Designing a minibinder against the helical surface of FliJ

How does a small protein grip a surface where greasy and polar groups lie side by side? The site considered here, on the flagellar protein FliJ from the PVC group of bacteria, is mostly helical and mixes methionines, isoleucines and a phenylalanine with glutamines, serines and charged residues. A binder has to cover the hydrocarbon without depriving the polar groups of hydrogen-bond partners.

The target sequence was: MKKFSFSFQYLLDARRAKEQAAEHALRMAASALAETERSLNVMSEMRAQQTRALEKMTGVVRAQAYLIGRSGIDFIQQEIDALKQTCRSQAEAVEECRVALRKEVSARRILENLCERERTEWAEALQVEEQKQMDELAVIRWSRQEMGR

The starting design, a 65-residue minibinder, was: MSREERELARRFTRELLRKFRDIFRFLRARGRLESSEEAPKILADLRRLARETGISPEEFERIMR

Computed backbone of the complex, before any changes:
Amino acid sequence: MKKFSFSFQYLLDARRAKEQAAEHALRMAASALAETERSLNVMSEMRAQQTRALEKMTGVVRAQAYLIGRSGIDFIQQEIDALKQTCRSQAEAVEECRVALRKEVSARRILENLCERERTEWAEALQVEEQKQMDELAVIRWSRQEMGR
Amino acid sequence: MSREERELARRFTRELLRKFRDIFRFLRARGRLESSEEAPKILADLRRLARETGISPEEFERIMR
Repeated sequence: MKKFSFSFQYLLDARRAKEQAAEHALRMAASALAETERSLNVMSEMRAQQTRALEKMTGVVRAQAYLIGRSGIDFIQQEIDALKQTCRSQAEAVEECRVALRKEVSARRILENLCERERTEWAEALQVEEQKQMDELAVIRWSRQEMGR
Repeated sequence: MSREERELARRFTRELLRKFRDIFRFLRARGRLESSEEAPKILADLRRLARETGISPEEFERIMR
């Protein structure tokens, strides 16, 4: 009884491992979303640059060059729209991972609360046993004093 | 059309080619260029514009690489 041992240690270890896996999955999903958001920023800047270039067209700019430049803006916009849809799907995946992680955190916390309760009970039992040993030593000392002579 | 105007149009066309090159490179890196139905059409239009403004086929390919 000198060493604490949690009755459900194997289950606590398993839940900790599942929690770590859920944390990793969330990080991967969040990283994918962040990369898509960065791509959206790049495409938005390309669109802005193309728009500014068309606004600078003056004088002898051929109508064909202007129409091709407009096609470039439309082309970029189509890709932006696709990225926005990907962002929407990836945000859903992130939320699913967050829900899964919350479940594992809750399950782990329940077991940790049980572990703390068992630790407290163990500590109290240890104090009772130590007091019993101290009382037994006092009886021995008293007996020696009565018999000494 | 003056010589100055032709030179300006050529310079503008080169700038336009470079912007599309950057767009195509970005899409290729993301694996979306080969499936685009619009990219070949835009490329054909750019090649025609380059020819009409006096950009050689060799320069066009060099810019769009």

All structures and effects on binding came from a prediction model, so they are presumably sensible estimates, but none was measured.

In the starting model, the binder's first helix lay along the target from Val60 to Ser39, while its second helix covered target Ile68 and Phe75. Each variant was made from, and compared with, the best design so far, which we will call the template. Mutations always refer to the binder.

Variant 1. E5A with L16I, both in the first helix, ranked lower than the starting design. Glu5 had rested against target Val60, which the short alanine only grazed. Ile16 traded the leucine's contact with target Ile68 for Met57 and Ala65, while binder Phe12 lost Ala65. Either the shortening or the isoleucine's branch near the backbone could have been responsible.

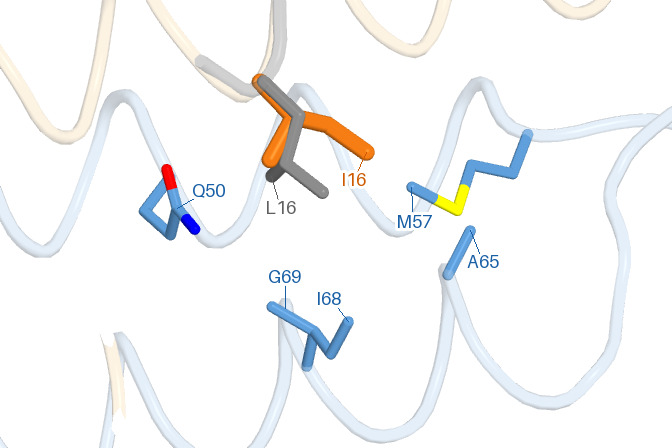
L16I near target Met57, Ala65 and Ile68, with the old side chain in gray, the new one in orange and target residues in blue. Throughout, dashed lines are the polar contacts of just the one model drawn; a bond that most other predictions lack is treated as absent in the text.

Variant 2. The pair K19T and S36A was expected to reduce affinity. In the first helix, Lys19 had reached target Ala53, whereas threonine only brushed Gln50. Ala36, in the connecting loop, settled against target Phe75, but binder Phe20 lost Ile68. The new loop contact apparently did not make up for the losses.

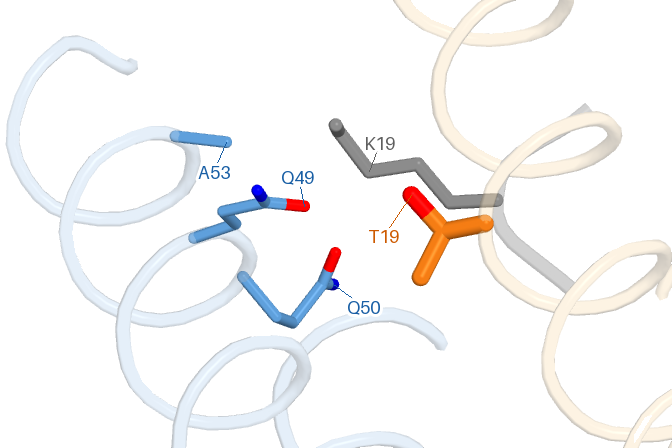
K19T beside target Gln49, Gln50 and Ala53.

Variant 3. R48N and L49Y, neighbors in the second helix, left the ranking about the same. Arg48 had hardly reached target Gln64, and asparagine found no steady partner. Tyr49 kept the leucine's contacts with target Gln64, Ala65 and Ile68 and added Arg62, while binder Phe12 lost Ala65. There seemed to be room for a ring, but the template stayed unchanged.

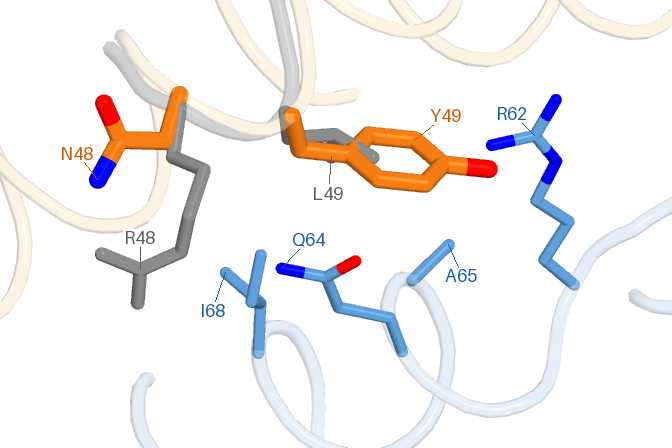
L49Y and R48N with target Arg62, Gln64, Ala65 and Ile68.

Variant 4. Combining I23V and R32V was computed to be roughly neutral. Val23, in the first helix, retained target Phe75 and Ile76 and picked up Met46, and binder Lys19 gained Gln49. In the loop, valine gave up the salt bridge from Arg32 to target Glu79. Gains and losses may have canceled, or both may have been small; neither mutation was kept.

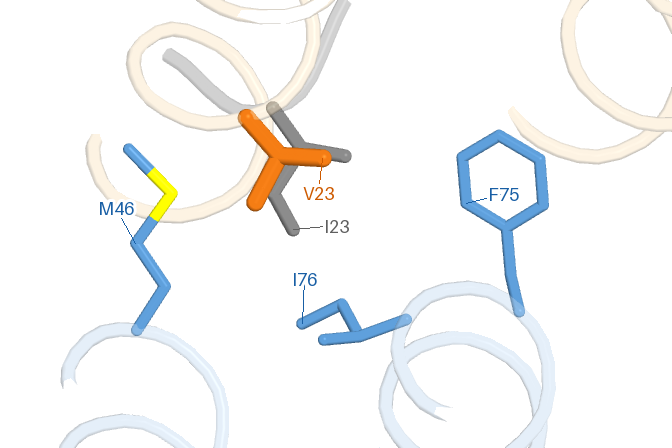
I23V among target Met46, Phe75 and Ile76.

Variant 5. I23V, this time with E38R, ranked higher. Val23 now met target Met46 and Ile76, though not Phe75. At the start of the second helix, Glu38 had simply leaned on target Phe75; arginine did so too, while hydrogen-bonding to Gln78 and the backbone of Ser71. Binder Glu15 also gained a salt bridge to target Lys56, although Glu5 and Phe12 lost Val60 and Ala65, respectively. Arginine's long stem and hydrogen-bonding tip plausibly suited an aromatic ring with polar surroundings, but the gain belonged to the pair. Both mutations entered the template.

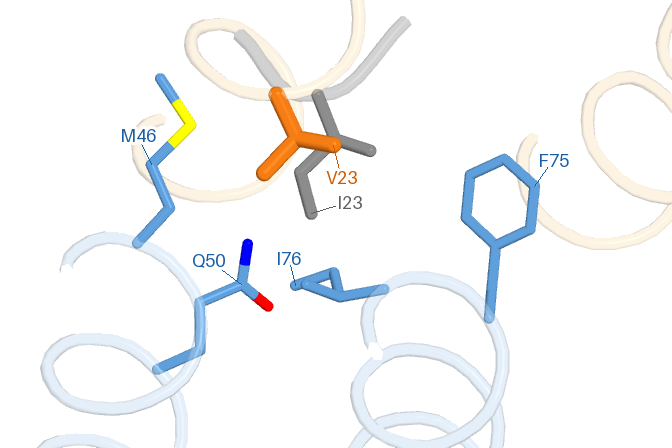
I23V with target Met46, Gln50, Phe75 and Ile76.

Variant 6. T13M together with D22V, both in the first helix, was computed to be unfavorable. Methionine came scarcely closer to target Met57 than threonine had. Val22 made firmer contact with target Met46 than aspartate did, but binder Arg30 lost Ser39. Extra hydrocarbon at these marginal positions brought no net reward, perhaps partly because valine is a poor helix former.

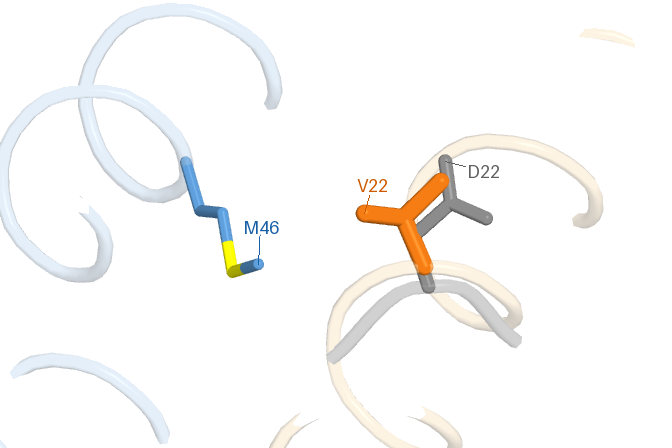
D22V next to target Met46.

Variant 7. F12W and D22T made little difference to the ranking. In the first helix, Phe12 had touched target Lys56, Met57, Val60 and Val61; the larger tryptophan held only Lys56 and Val61. Thr22 reached target Met46, while binder Glu15 lost its salt bridge. A bigger ring had not bought a bigger footprint, and the template was retained.

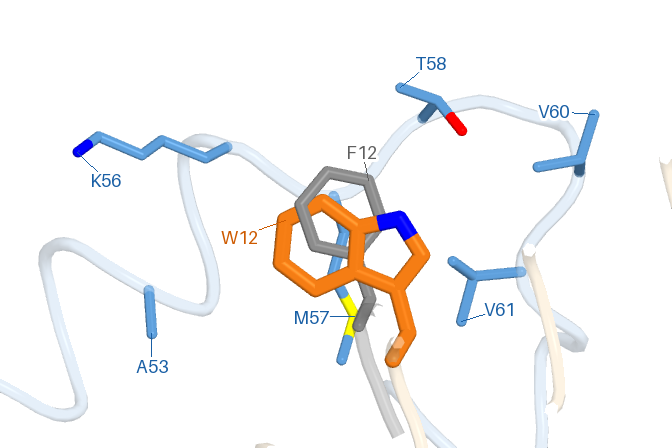
F12W near target Lys56, Met57, Val60 and Val61.

Variant 8. With L27K and L46I, affinity was expected to fall. Lys27, late in the first helix, preserved the leucine's contacts with target Phe75 and Glu79 and formed a salt bridge to Glu79, as did binder Arg30. However, Arg30 lost target Ser39, and binder Arg38 lost its bond to the Ser71 backbone. Position 46, in the second helix, only skimmed target Ile68 with either side chain. The new ion pairs may have been worth less than the contacts that disappeared.

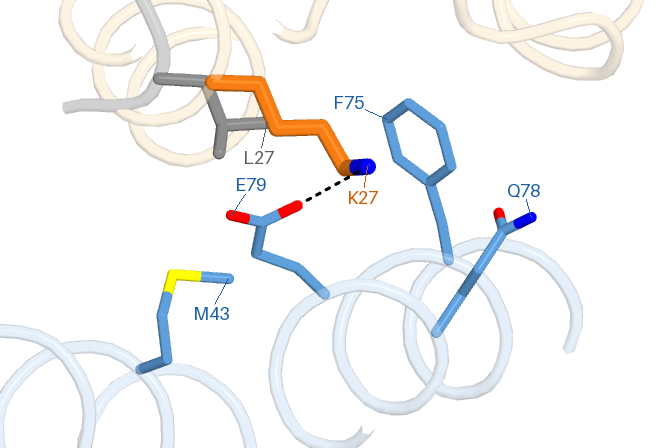
L27K with target Met43, Phe75, Gln78 and Glu79.

Variant 9. The single mutation K19E ranked lower. Lys19 had lain along target Gln49 and Gln50, with a backbone hydrogen bond to Gln50; glutamate made only glancing contact there. The bridge from binder Glu15 to target Lys56 also vanished, though binder Arg38 gained one to Asp74. This patch seemed to prefer a long, positive side chain to a shorter acid.

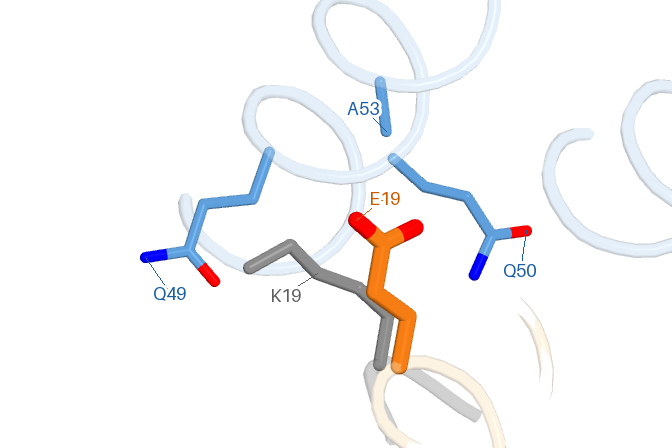
K19E facing target Gln49, Gln50 and Ala53.

Variant 10. Another charge reversal, R48E, left predicted affinity essentially unchanged and was not adopted. Arginine had only brushed target Gln64, and glutamate had no persistent contact. Charge presumably mattered little at a position so far toward the edge.

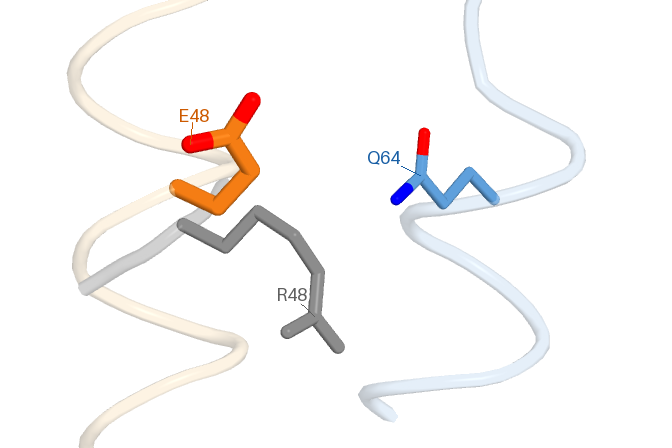
R48E near target Gln64.

Variant 11. R38L on its own was computed to be unfavorable. Leucine still covered target Phe75, but it could not supply the arginine's hydrogen bonds to Gln78 and the Ser71 backbone. Because nothing else was mutated, this was good evidence that Arg38 offered more than a greasy surface.

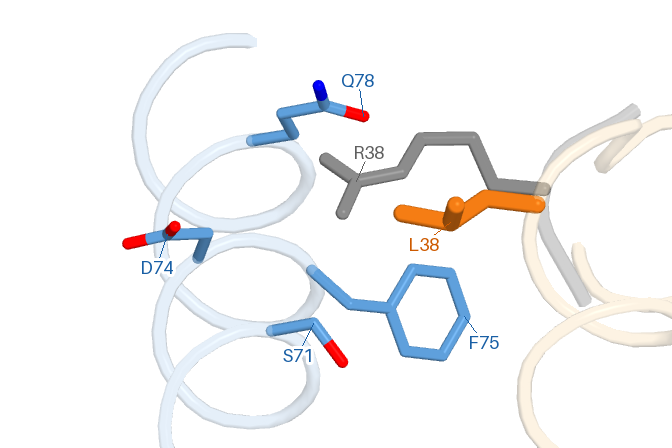
R38L with target Ser71, Asp74, Phe75 and Gln78.

Variant 12. A design carrying K19F and L49S ranked below the template. Phe19 kept target Gln50 and reached Met46 and Ile76, but lost Gln49 and the backbone hydrogen bond. Ser49 gave up the leucine's contact with target Ala65 and only grazed Ile68. Elsewhere, binder Phe12 and Leu16 gained contacts, while Glu15, Val23 and Arg30 lost some. Either the missing positive charge or the missing leucine could have been the cost.

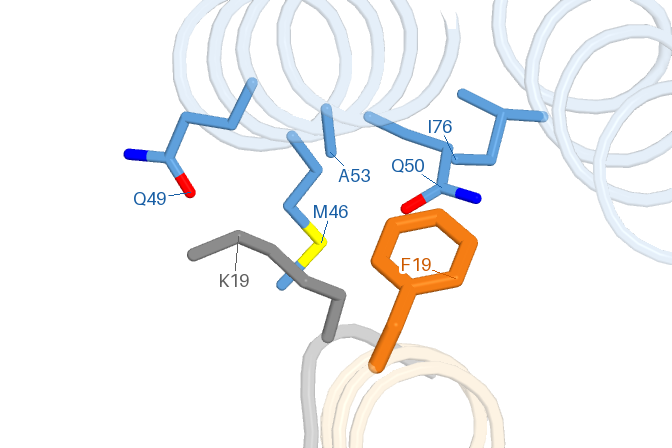
K19F among target Met46, Gln49, Gln50, Ala53 and Ile76.

Variant 13. L8Q and F26H, both in the first helix, were expected to enhance affinity. Gln8 touched target Val60 just as leucine had. Phe26 had spanned target Ser39, Val42, Met43 and Met46; histidine let go of Met46, kept the rest and hydrogen-bonded to Ser39. Binder Phe12 regained Ala65, and Glu15 lost its bridge to Lys56. A flat ring with polar nitrogens plausibly matched a hydroxyl set among hydrocarbons, though the glutamine may have contributed too. Both were carried forward.

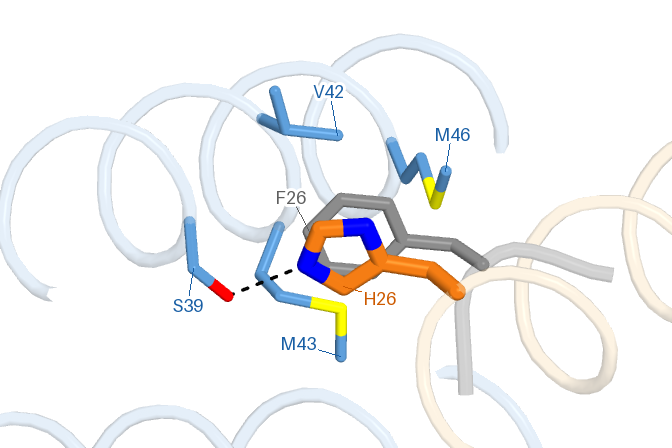
F26H against target Ser39, Val42, Met43 and Met46.

Variant 14. K19R ranked about level with the template. Lysine was only loosely engaged in this model, whereas arginine lay against target Gln49 and hydrogen-bonded to it. Binder Phe12 and Leu16 also gained target Leu54 and Ile68, respectively. The added contacts brought no clear advantage, consistent with either long, positive residue serving here, and lysine stayed.

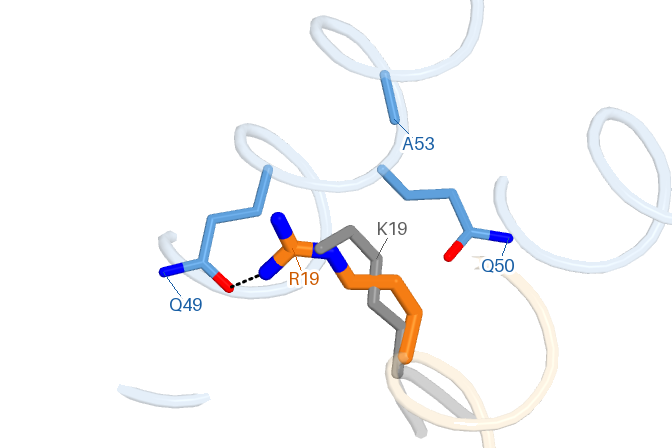
K19R beside target Gln49, Gln50 and Ala53.

Variant 15. L27Y was expected to reduce affinity. Tyrosine kept target Phe75 and Glu79, added Met43 and hydrogen-bonded to the Phe75 backbone, and binder Phe20, Arg30 and Arg32 gained contacts too. But binder His26 lost its hydrogen bond to target Ser39, Arg30 left that serine, and Val23 lost Met46. The ring probably improved its own position at its neighbors' expense. As with lysine here, Arg30 had swapped Ser39 for Glu79.

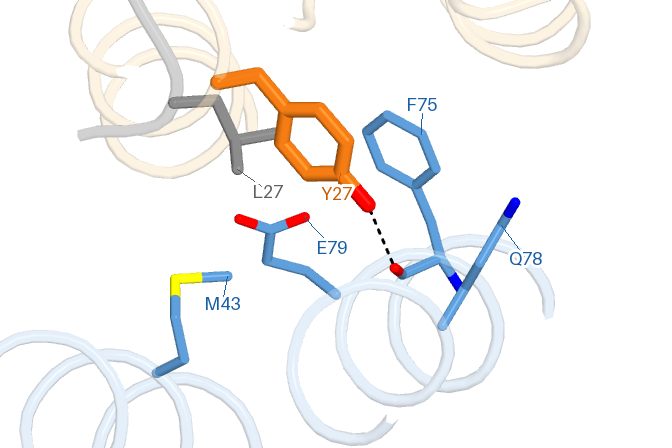
L27Y with target Met43, Phe75, Gln78 and Glu79.

Variant 16. The combination of R32L and R48Y ranked lower. Leu32 gave up the salt bridge to target Glu79 for a faint touch on Leu83, while Tyr48 settled against Gln64. Binder Arg30 and Ala39 gained contacts, but Phe12 lost target Ala65 and Leu46 lost Ile68. Since the same bridge had been removed without a net penalty in variant 4, its loss was not a sufficient explanation.

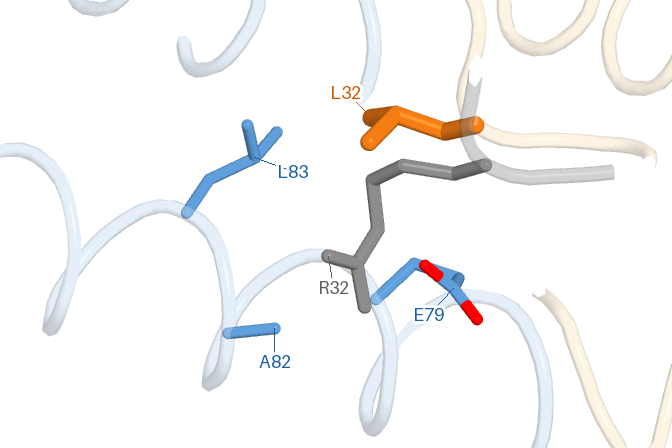
R32L near target Glu79, Ala82 and Leu83.

Variant 17. F20M, in the middle of the first helix, was computed to be favorable and joined the template. Both side chains lay over target Gly72, so the visible gains were nearby: binder Leu16 reached target Gly69, and Lys19 reached Ala53. Glycine leaves a shallow hollow on a helix, and flexible methionine may have fitted it better than a rigid ring, letting the neighbors settle.

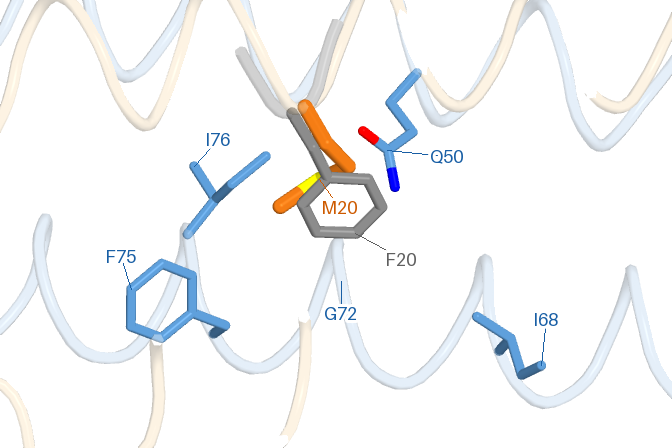
F20M with target Ile68, Gly72, Phe75 and Ile76.

Variant 18. K19H with M20Y ranked far lower. His19 hydrogen-bonded to target Gln50 and met Met46 and Ile76, but abandoned Gln49 and Ala53. Tyr20 stayed over target Gly72 and hydrogen-bonded to the backbone there and at Ile68. Binder Leu16 moved from Gly69 to Ile68, and Arg30 from Ser39 to Leu83. The contacts alone did not explain so large a drop, though adjacent rings may have crowded the site.

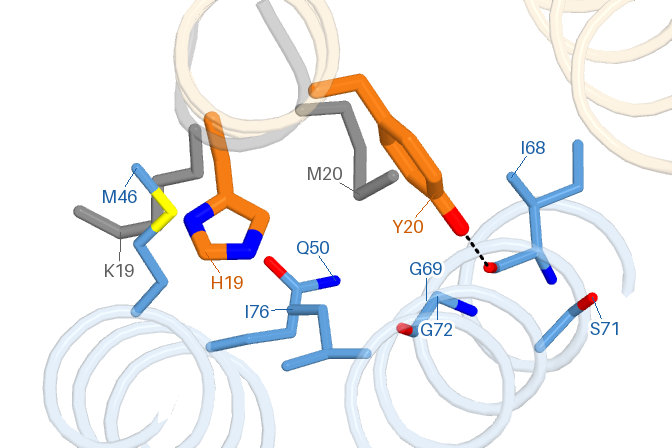
K19H and M20Y near target Met46, Gln50, Ile68, Gly72 and Ile76.

Variant 19. H26I was expected to reduce affinity sharply. Isoleucine retained target Met43 and Met46 but lost Val42 and Ser39, including the hydrogen bond. Binder Arg30 also lost its hold on Ser39 and Lys19 lost Ala53, against gains by Asp22 on Met46 and Arg30 on Leu83. Lacking both a ring's reach and a polar atom, isoleucine apparently left this end of the interface poorly anchored.

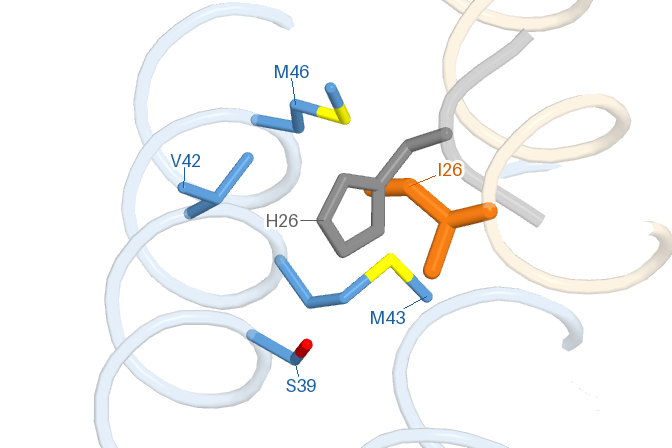
H26I with target Ser39, Val42, Met43 and Met46.

The best design overall was variant 17, carrying L8Q, F20M, I23V, F26H and E38R. It ranked far higher than the starting design, and its interface was predicted with confidence.

Its sequence was: MSREEREQARRFTRELLRKMRDVFRHLRARGRLESSERAPKILADLRRLARETGISPEEFERIMR

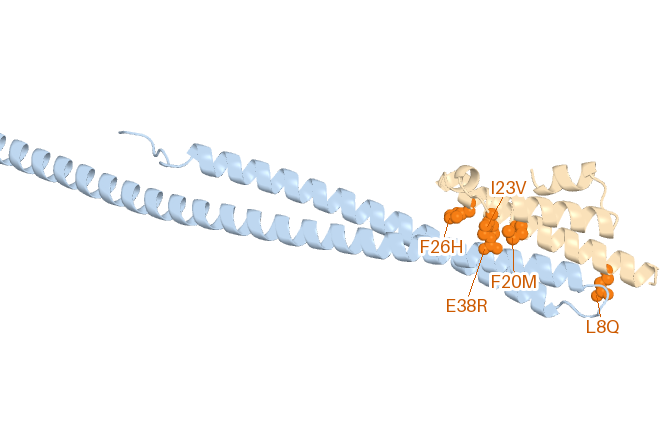
The final complex, with the target in pale blue, the binder in pale orange and side chains that differ from the start as orange spheres.

So what did this target want? The predictions favored a hydrophobic center of modestly sized side chains: flexible Met20 over target Gly72, Val23 among Met46, Phe75 and Ile76, and Leu27 against Phe75 and Glu79. Binder Phe24 and Ile42 completed the cover on Phe75, Phe12 met Leu54, Met57 and Ala65, and Leu46 and Leu49 lay against Ile68, though none of these was tested alone.

Around that center, the predictions favored side chains able both to pack and to hydrogen-bond. The clearest were His26, which shared target Ser39 with binder Arg30, and Arg38, which crossed Phe75 to reach Ser71 and Gln78. Position 19 did best with lysine or arginine beside target Gln49 and Gln50, while position 48 tolerated a charge reversal.

They disfavored aliphatic replacements at 26 and 38, an acid at 19, tyrosine at 27, and rings at 19 and 20 together. Above all, a new hydrogen bond or salt bridge was no guarantee of better predicted binding, particularly when the binder lost its hold on target Ser39 in the exchange.